# Antibody substitutions against Borrelia acylphosphatase

The target is acylphosphatase from Borrelia garinii subsp. bavariensis.

Target sequence: MYKQQYFISGKVQGVGFRFFTEQIANNMKLKGFVKNLNDGRVEIVAFFNTNEQMKKFEKLLKNGNKYSNIENIEKKTLDENYPFQFNNFKIYY

Starting Fv (chains H: and L:, each numbered sequentially; target residues carry no prefix): VH: QVQLKESGPGLVAPSQSLSITCTVSGLSSTKYEINWVRQPPGKGLEWLGMIRDDGSIGYNSTLKSRLSISKDNSKSQIFLKMNSLQTIDDARYYCVRIDFETNSFGYWGQGTLVTVSA VL: QAVVTQESALTTSPGETVTLTCRSSTGAVTGGYKANWVQEKPDHLFTGLIGATTKRAPGVPARFSGSLIGDKAALTITGAQTEDEAIYFCALERLGLWVFGGGTKLTVL

Structure prediction before any mutation:
Amino acid sequence: MYKQQYFISGKVQGVGFRFFTEQIANNMKLKGFVKNLNDGRVEIVAFFNTNEQMKKFEKLLKNGNKYSNIENIEKKTLDENYPFQFNNFKIYY
Amino acid sequence: QVQLKESGPGLVAPSQSLSITCTVSGLSSTKYEINWVRQPPGKGLEWLGMIRDDGSIGYNSTLKSRLSISKDNSKSQIFLKMNSLQTIDDARYYCVRIDFETNSFGYWGQGTLVTVSA
Amino acid sequence: QAVVTQESALTTSPGETVTLTCRSSTGAVTGGYKANWVQEKPDHLFTGLIGATTKRAPGVPARFSGSLIGDKAALTITGAQTEDEAIYFCALERLGLWVFGGGTKLTVL
């Protein structure tokens, strides 16, 4: 199980990026969330069963949607003990 | 109007388990997030965990090993179980429903007092 | 294991503006946190005031507002009233997990 946190910088708020992320994650049957941060970044938490699944998701994120412009993706591994059990992938607020 | 009511055992012997039921009006067909919060006598609030309608669950990281949260939508009930109680667990226990428009802790039960003593 | 810190006590007078703050031990509240504010009155009467850092809960008087100030979350009471004497808790959320501060006792003289 790979538990990852992402911070996405660039033109990523107000351009449908959270909805785009939710669609990708649900199509891949991932669990986690995506939300806007007060500093203009987007935060994503996602759980992966395989390294290949994780790399596919990251590649799709980097492509972005029609209206977004990804300047940077910061990636951080969450603690194995992160005490949240997701049942799906949703937009949080 | 949203209403929540906690029902618990009152008095619990040390090292035994606590079970509290939160009965929530209008739970079965709605989106919800129910948070468990406790307040030890004369002290502040401590978040214990939460459960959402979709079955997602989060726990206070320091208490995770002793906690279990579950639900029964058909009965409009949310359950808190805590193992290995000690006197430090003396508190009034609350279930709290999020107001989704504001994300505030908008709806509180009256709380149920739990005392751990011999 | 964030520790959330609030002023232990503040005193104000009717008509004055008072600001309560909420700080996290793990960094600035900006960018990564959502803040909620809760009022406690006797006997265990809890009222949610603010959600999502800035959103006033239904029925909460307009004198209550939530914001970010510097690296902290803040609750401002503009034109404090005697009934605002209470204990105020903030809660910070990160990664789906909440942590409450110790609470601020507000006295209105």

All structures and effects on binding described here are computed, not measured, and may be mistaken.

## L:K34Q

Q: What happens when this CDR-L1 lysine becomes glutamine?

A: The calculation strongly favors the design. The lysine rests against the target's C-terminal Y93, whereas the glutamine hydrogen-bonds to that residue's backbone. A shorter, neutral amide seems to offer better geometry here. This design becomes the parent.

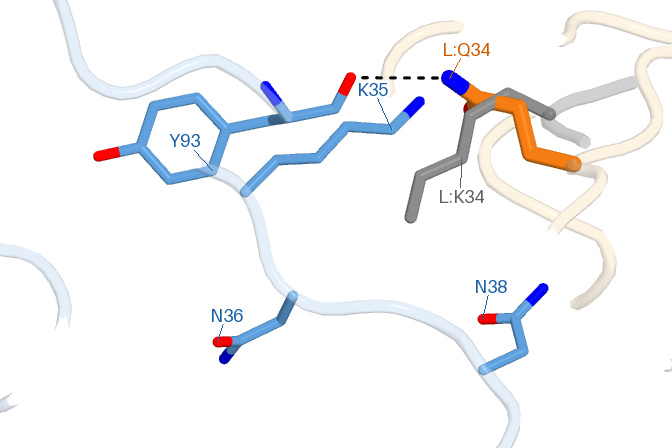
L:K34Q near K35, N36, N38 and Y93, with the old side chain gray, the new one orange and target residues blue. Throughout, dashed lines are the polar contacts of just the one model drawn; the discussion ignores those that don't recur across predictions.

## H:Y59I

Q: How does isoleucine compare with tyrosine at this CDR-H2 position?

A: It ranks lower, so the tyrosine stays. Both residues make the same backbone-to-backbone hydrogen bond with P83, which leaves the drop unexplained by the contacts.

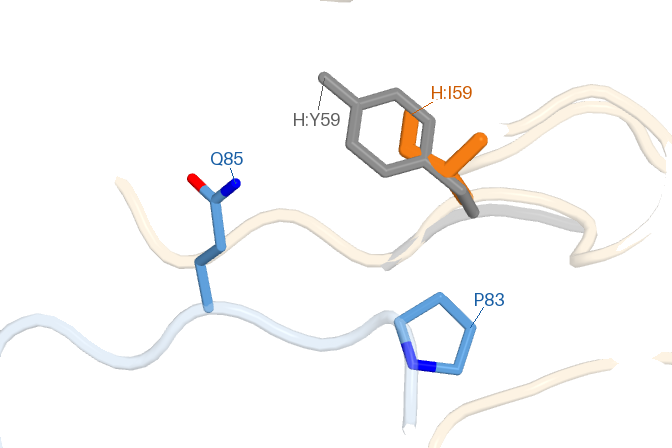
H:Y59I beside P83 and Q85.

## L:Y33K

Q: What does lysine do in place of the CDR-L1 tyrosine?

A: It makes a poorer predicted binder and is dropped. The tyrosine's backbone hydrogen-bonds to N38, while the lysine only grazes that residue. The ring may help hold the loop in position for this bond.

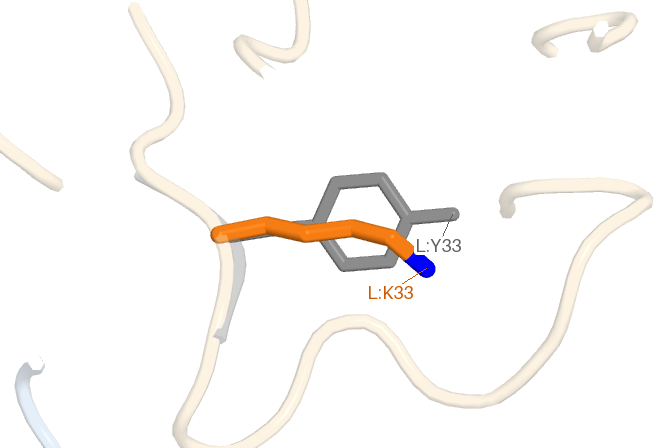
L:Y33K, with no target residue near enough to draw.

## H:R52W

Q: How does the design fare with tryptophan replacing the CDR-H2 arginine?

A: It ranks higher. In the parent, the arginine lies against Y92; the tryptophan keeps that contact and also reaches F33, F84 and F86. A large, nonpolar ring plausibly suits this aromatic patch better than a charged group. Next door, H:D53 gains a salt bridge with K90. The substitution is carried forward.

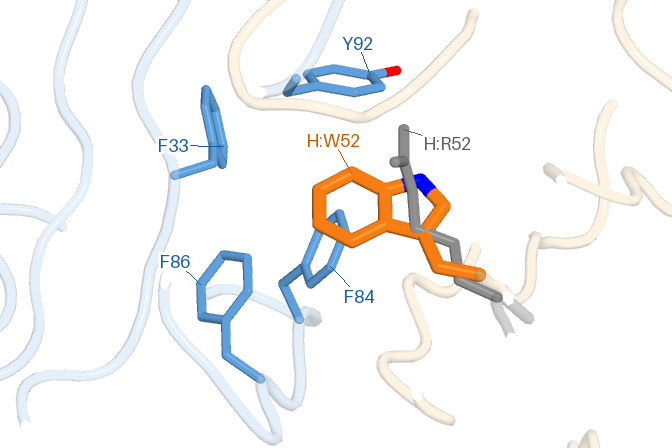
H:R52W with F33, F84, F86 and Y92.

## L:L95W

Q: What follows from enlarging this CDR-L3 leucine to tryptophan?

A: The calculation strongly disfavors it. The leucine nestles against Q5, L78 and Y82, and its backbone hydrogen-bonds to Y82. With tryptophan, the model cannot place the binder reliably, so the new contacts are unknown. The ring may simply be too bulky, and the leucine is retained.

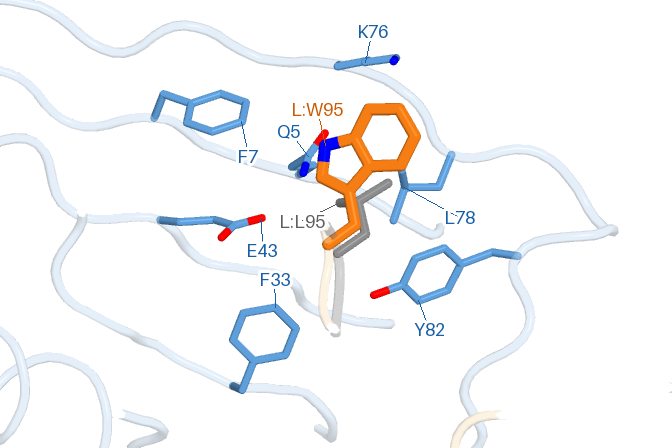
L:L95W with Q5, F7, F33, E43, K76, L78 and Y82.

## H:I57T

Q: What is the effect of trading isoleucine for threonine in CDR-H2?

A: The ranking hardly moves, and the parent stands. Either residue pairs its backbone with that of Q85. Both are beta-branched, and the main-chain bond appears indifferent to which is present.

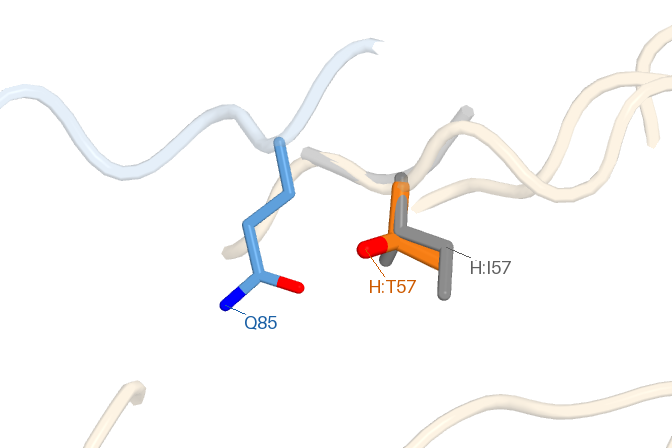
H:I57T next to Q85.

## L:G32K

Q: How does a lysine fare at this CDR-L1 glycine?

A: The design is a poorer predicted binder. The glycine only brushes L37, D39 and R41. The lysine reaches F7 but brings its positive charge close to the target's K76, and repulsion may outweigh the added contact. The glycine is kept.

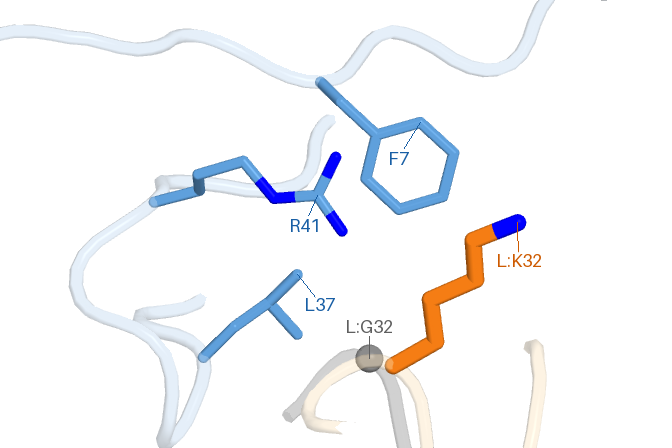
L:G32K with F7, L37 and R41.

## H:K31E

Q: What does reversing a charge in CDR-H1 do?

A: It leaves the ranking essentially unchanged. Neither lysine nor glutamate makes a lasting contact with the target, which probably explains why the charge matters little. The parent remains as it is.

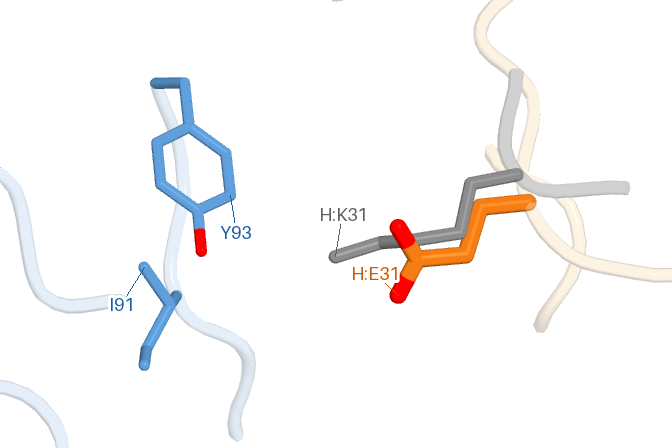
H:K31E with I91 and Y93.

## L:G96P

Q: What happens if this CDR-L3 glycine becomes proline?

A: The design ranks far lower and is set aside. The glycine skims F33, Y82, F84 and Y92. Proline sits against F84, but H:W52 loses F33, L:L97 loses Y82, and L:Q34 loses its hydrogen bond to Y93. Proline's restricted backbone may distort the loop and shift the wider interface.

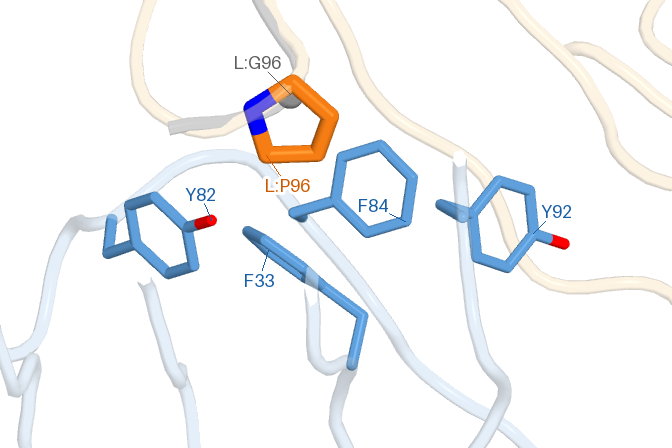
L:G96P with F33, Y82, F84 and Y92.

## H:G55A

Q: How does the calculation respond to alanine at this CDR-H2 glycine?

A: It rates the design about level with the parent, which is retained. Glycine just brushes N87, and alanine makes similarly faint contact with Q85 and N87. The L:Q34 hydrogen bond to Y93 also disappears without evident cost, so that bond may not fully explain the earlier gain from glutamine.

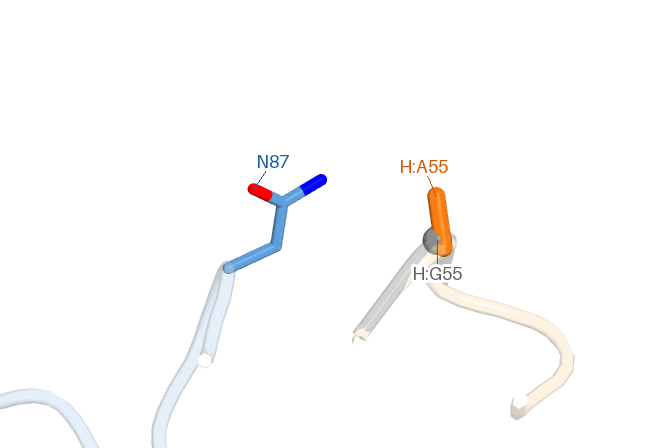
H:G55A beside N87.

## L:G96L

Q: What does leucine do at the CDR-L3 glycine?

A: It gives a much better predicted binder. Where glycine hardly reaches the aromatic patch, leucine presses against F33, F84, F86 and Y92. It probably fills a hydrophobic gap without constraining the backbone as proline does.

H:W52 gives up F33 and F86 but keeps F84 and Y92. At Y93, H:N103 loses a hydrogen bond, the H:E101 backbone gains one, and L:A52 comes into contact. This design is the new parent.

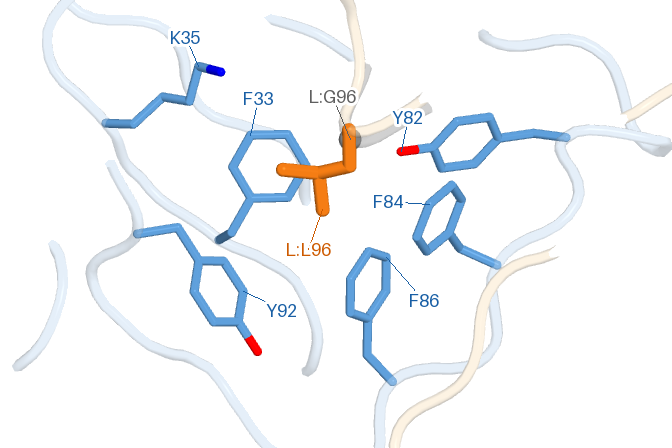
L:G96L with F33, K35, Y82, F84, F86 and Y92.

## H:D54W

Q: How does tryptophan compare with this CDR-H2 aspartate?

A: The two rank about equally, and the aspartate stays. Both hydrogen-bond to N88 and, through the backbone, to N87, and both touch K90. Tryptophan adds packing against N88 and Y92, but the salt bridges from H:D54 and H:D53 to K90 are lost. The gains and losses may cancel.

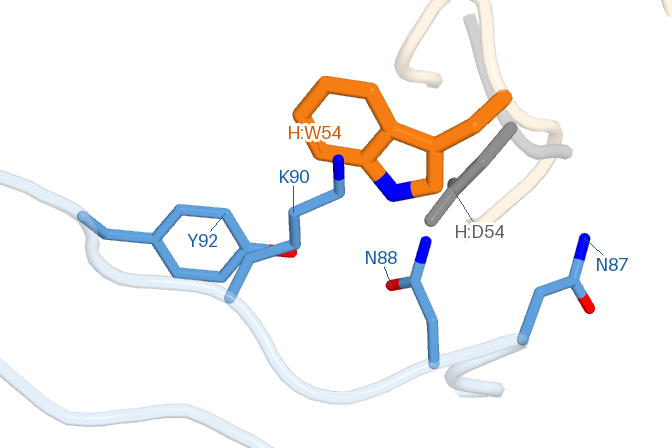
H:D54W with N87, N88, K90 and Y92.

## L:L97V

Q: What comes of shortening this CDR-L3 leucine to valine?

A: The predicted binding is much the same. Leucine covers P83 and F84, while valine keeps only F84. H:W47 now touches F84 too, perhaps making up the difference. The parent keeps its leucine.

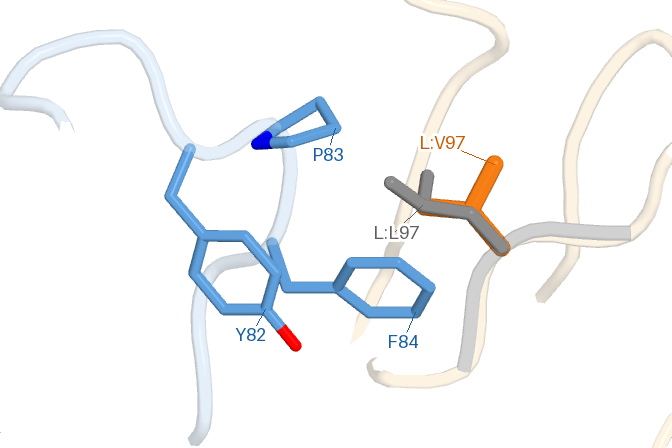
L:L97V with Y82, P83 and F84.

## L:G31R

Q: What is the effect of arginine at this CDR-L1 glycine?

A: The calculation shows no clear preference, so the parent is unchanged. The glycine's backbone hydrogen bond to R41 gives way to a salt bridge with D39, and the L:G32 backbone also bonds to D39. However, the new arginine lies near the like-charged R41, which may offset these gains.

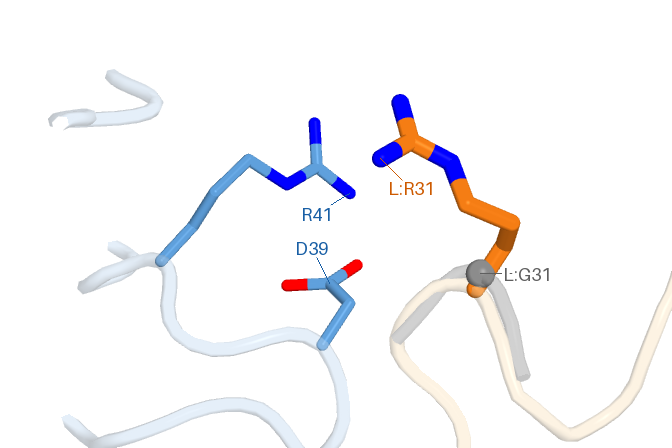
L:G31R with D39 and R41.

## L:A52V

Q: How does valine fare in place of the CDR-L2 alanine?

A: It ranks alongside the parent and is not adopted. Both side chains lean on Y93, and the H:F100 backbone gains a hydrogen bond to that residue. There seems to be room for the extra bulk, but little reward.

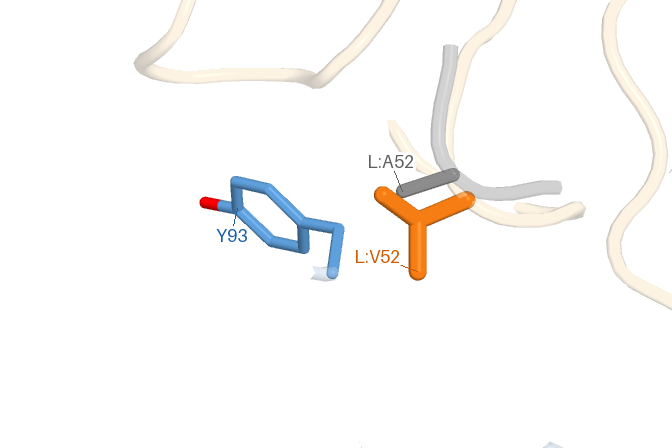
L:A52V against Y93.

## L:E93A

Q: What happens when the CDR-L3 glutamate is cut back to alanine?

A: The calculation disfavors the substitution. Glutamate forms a salt bridge with K35, whereas alanine has no steady contact. H:E101, L:Q34 and L:A52 also lose their hold on the target's Y93. A new hydrogen bond from L:T53 to N38 and contact between L:L97 and Y82 apparently fail to compensate. The salt bridge may anchor this region, and the glutamate stays.

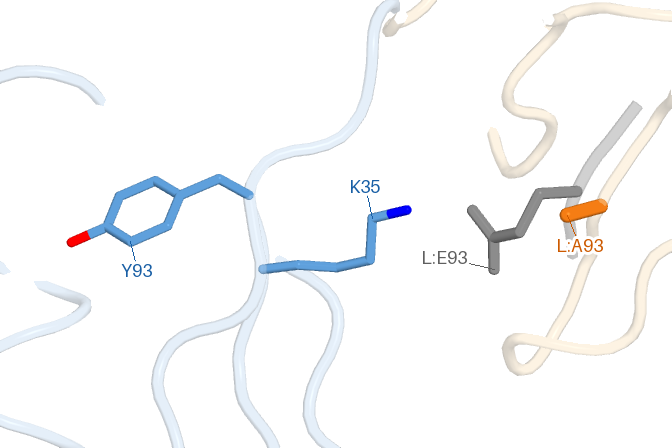
L:E93A with K35 and Y93.

## L:Y33D

Q: What does aspartate do in place of the CDR-L1 tyrosine?

A: This design ranks lower and is discarded. The backbone hydrogen bond to N38 fades to a glancing contact. The L:G31 backbone bonds to N38 instead, H:W52 regains F86 and L:L97 reaches Y82, but H:D54 loses its salt bridge to K90, and H:E101 and H:N103 lose Y93. Since lysine is also disfavored here, losing the ring probably matters more than the sign of the charge.

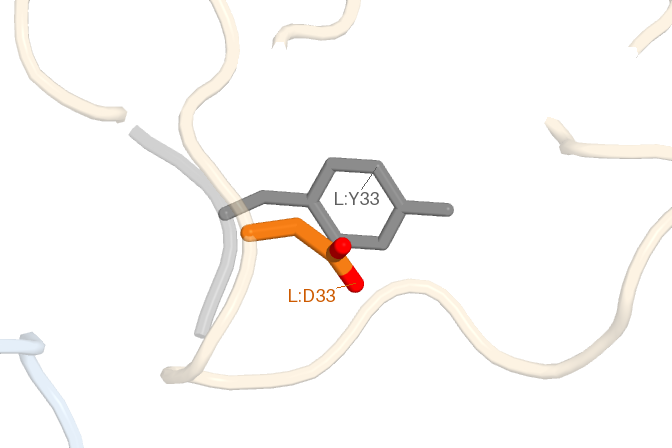
L:Y33D, with no target residue close enough to show.

## The resulting design

The best design combines L:K34Q, H:R52W and L:G96L. It ranks far above the starting antibody, and its interface is modelled with confidence.

Final sequence: VH: QVQLKESGPGLVAPSQSLSITCTVSGLSSTKYEINWVRQPPGKGLEWLGMIWDDGSIGYNSTLKSRLSISKDNSKSQIFLKMNSLQTIDDARYYCVRIDFETNSFGYWGQGTLVTVSA VL: QAVVTQESALTTSPGETVTLTCRSSTGAVTGGYQANWVQEKPDHLFTGLIGATTKRAPGVPARFSGSLIGDKAALTITGAQTEDEAIYFCALERLLLWVFGGGTKLTVL

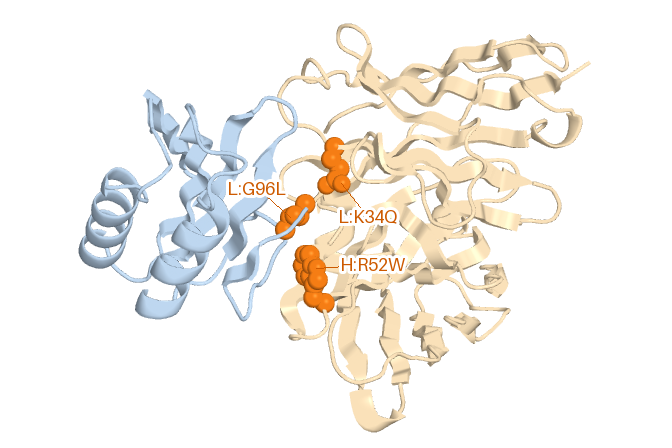
The whole final complex, with the target pale blue, the binder pale orange and the substituted side chains as orange spheres.

## What this target wants from a binder

The predictions favor hydrophobic coverage of the aromatic patch formed by F33, F84, F86 and Y92, using leucine at L:96 and tryptophan at H:52. Beside it, leucine at L:95 suits Q5, L78 and Y82, while L:97 accepts leucine or valine against F84.

Among polar contacts, they favor glutamine at L:34 near the Y93 backbone, glutamate at L:93 opposite K35, and tyrosine at L:33, whose backbone meets N38. CDR-H2 supplies backbone hydrogen bonds to P83, Q85 and N87, with tyrosine preferred to isoleucine at H:59. Its aspartates pair with K90, although tryptophan does about as well at H:54.

The calculation argues most strongly against proline at L:96 and tryptophan at L:95. It also disfavors lysine at L:32 near K76, lysine or aspartate at L:33, and removal of the L:E93 charge. The substitutions tried at H:31, H:55, H:57, L:31 and L:52 make little predicted difference.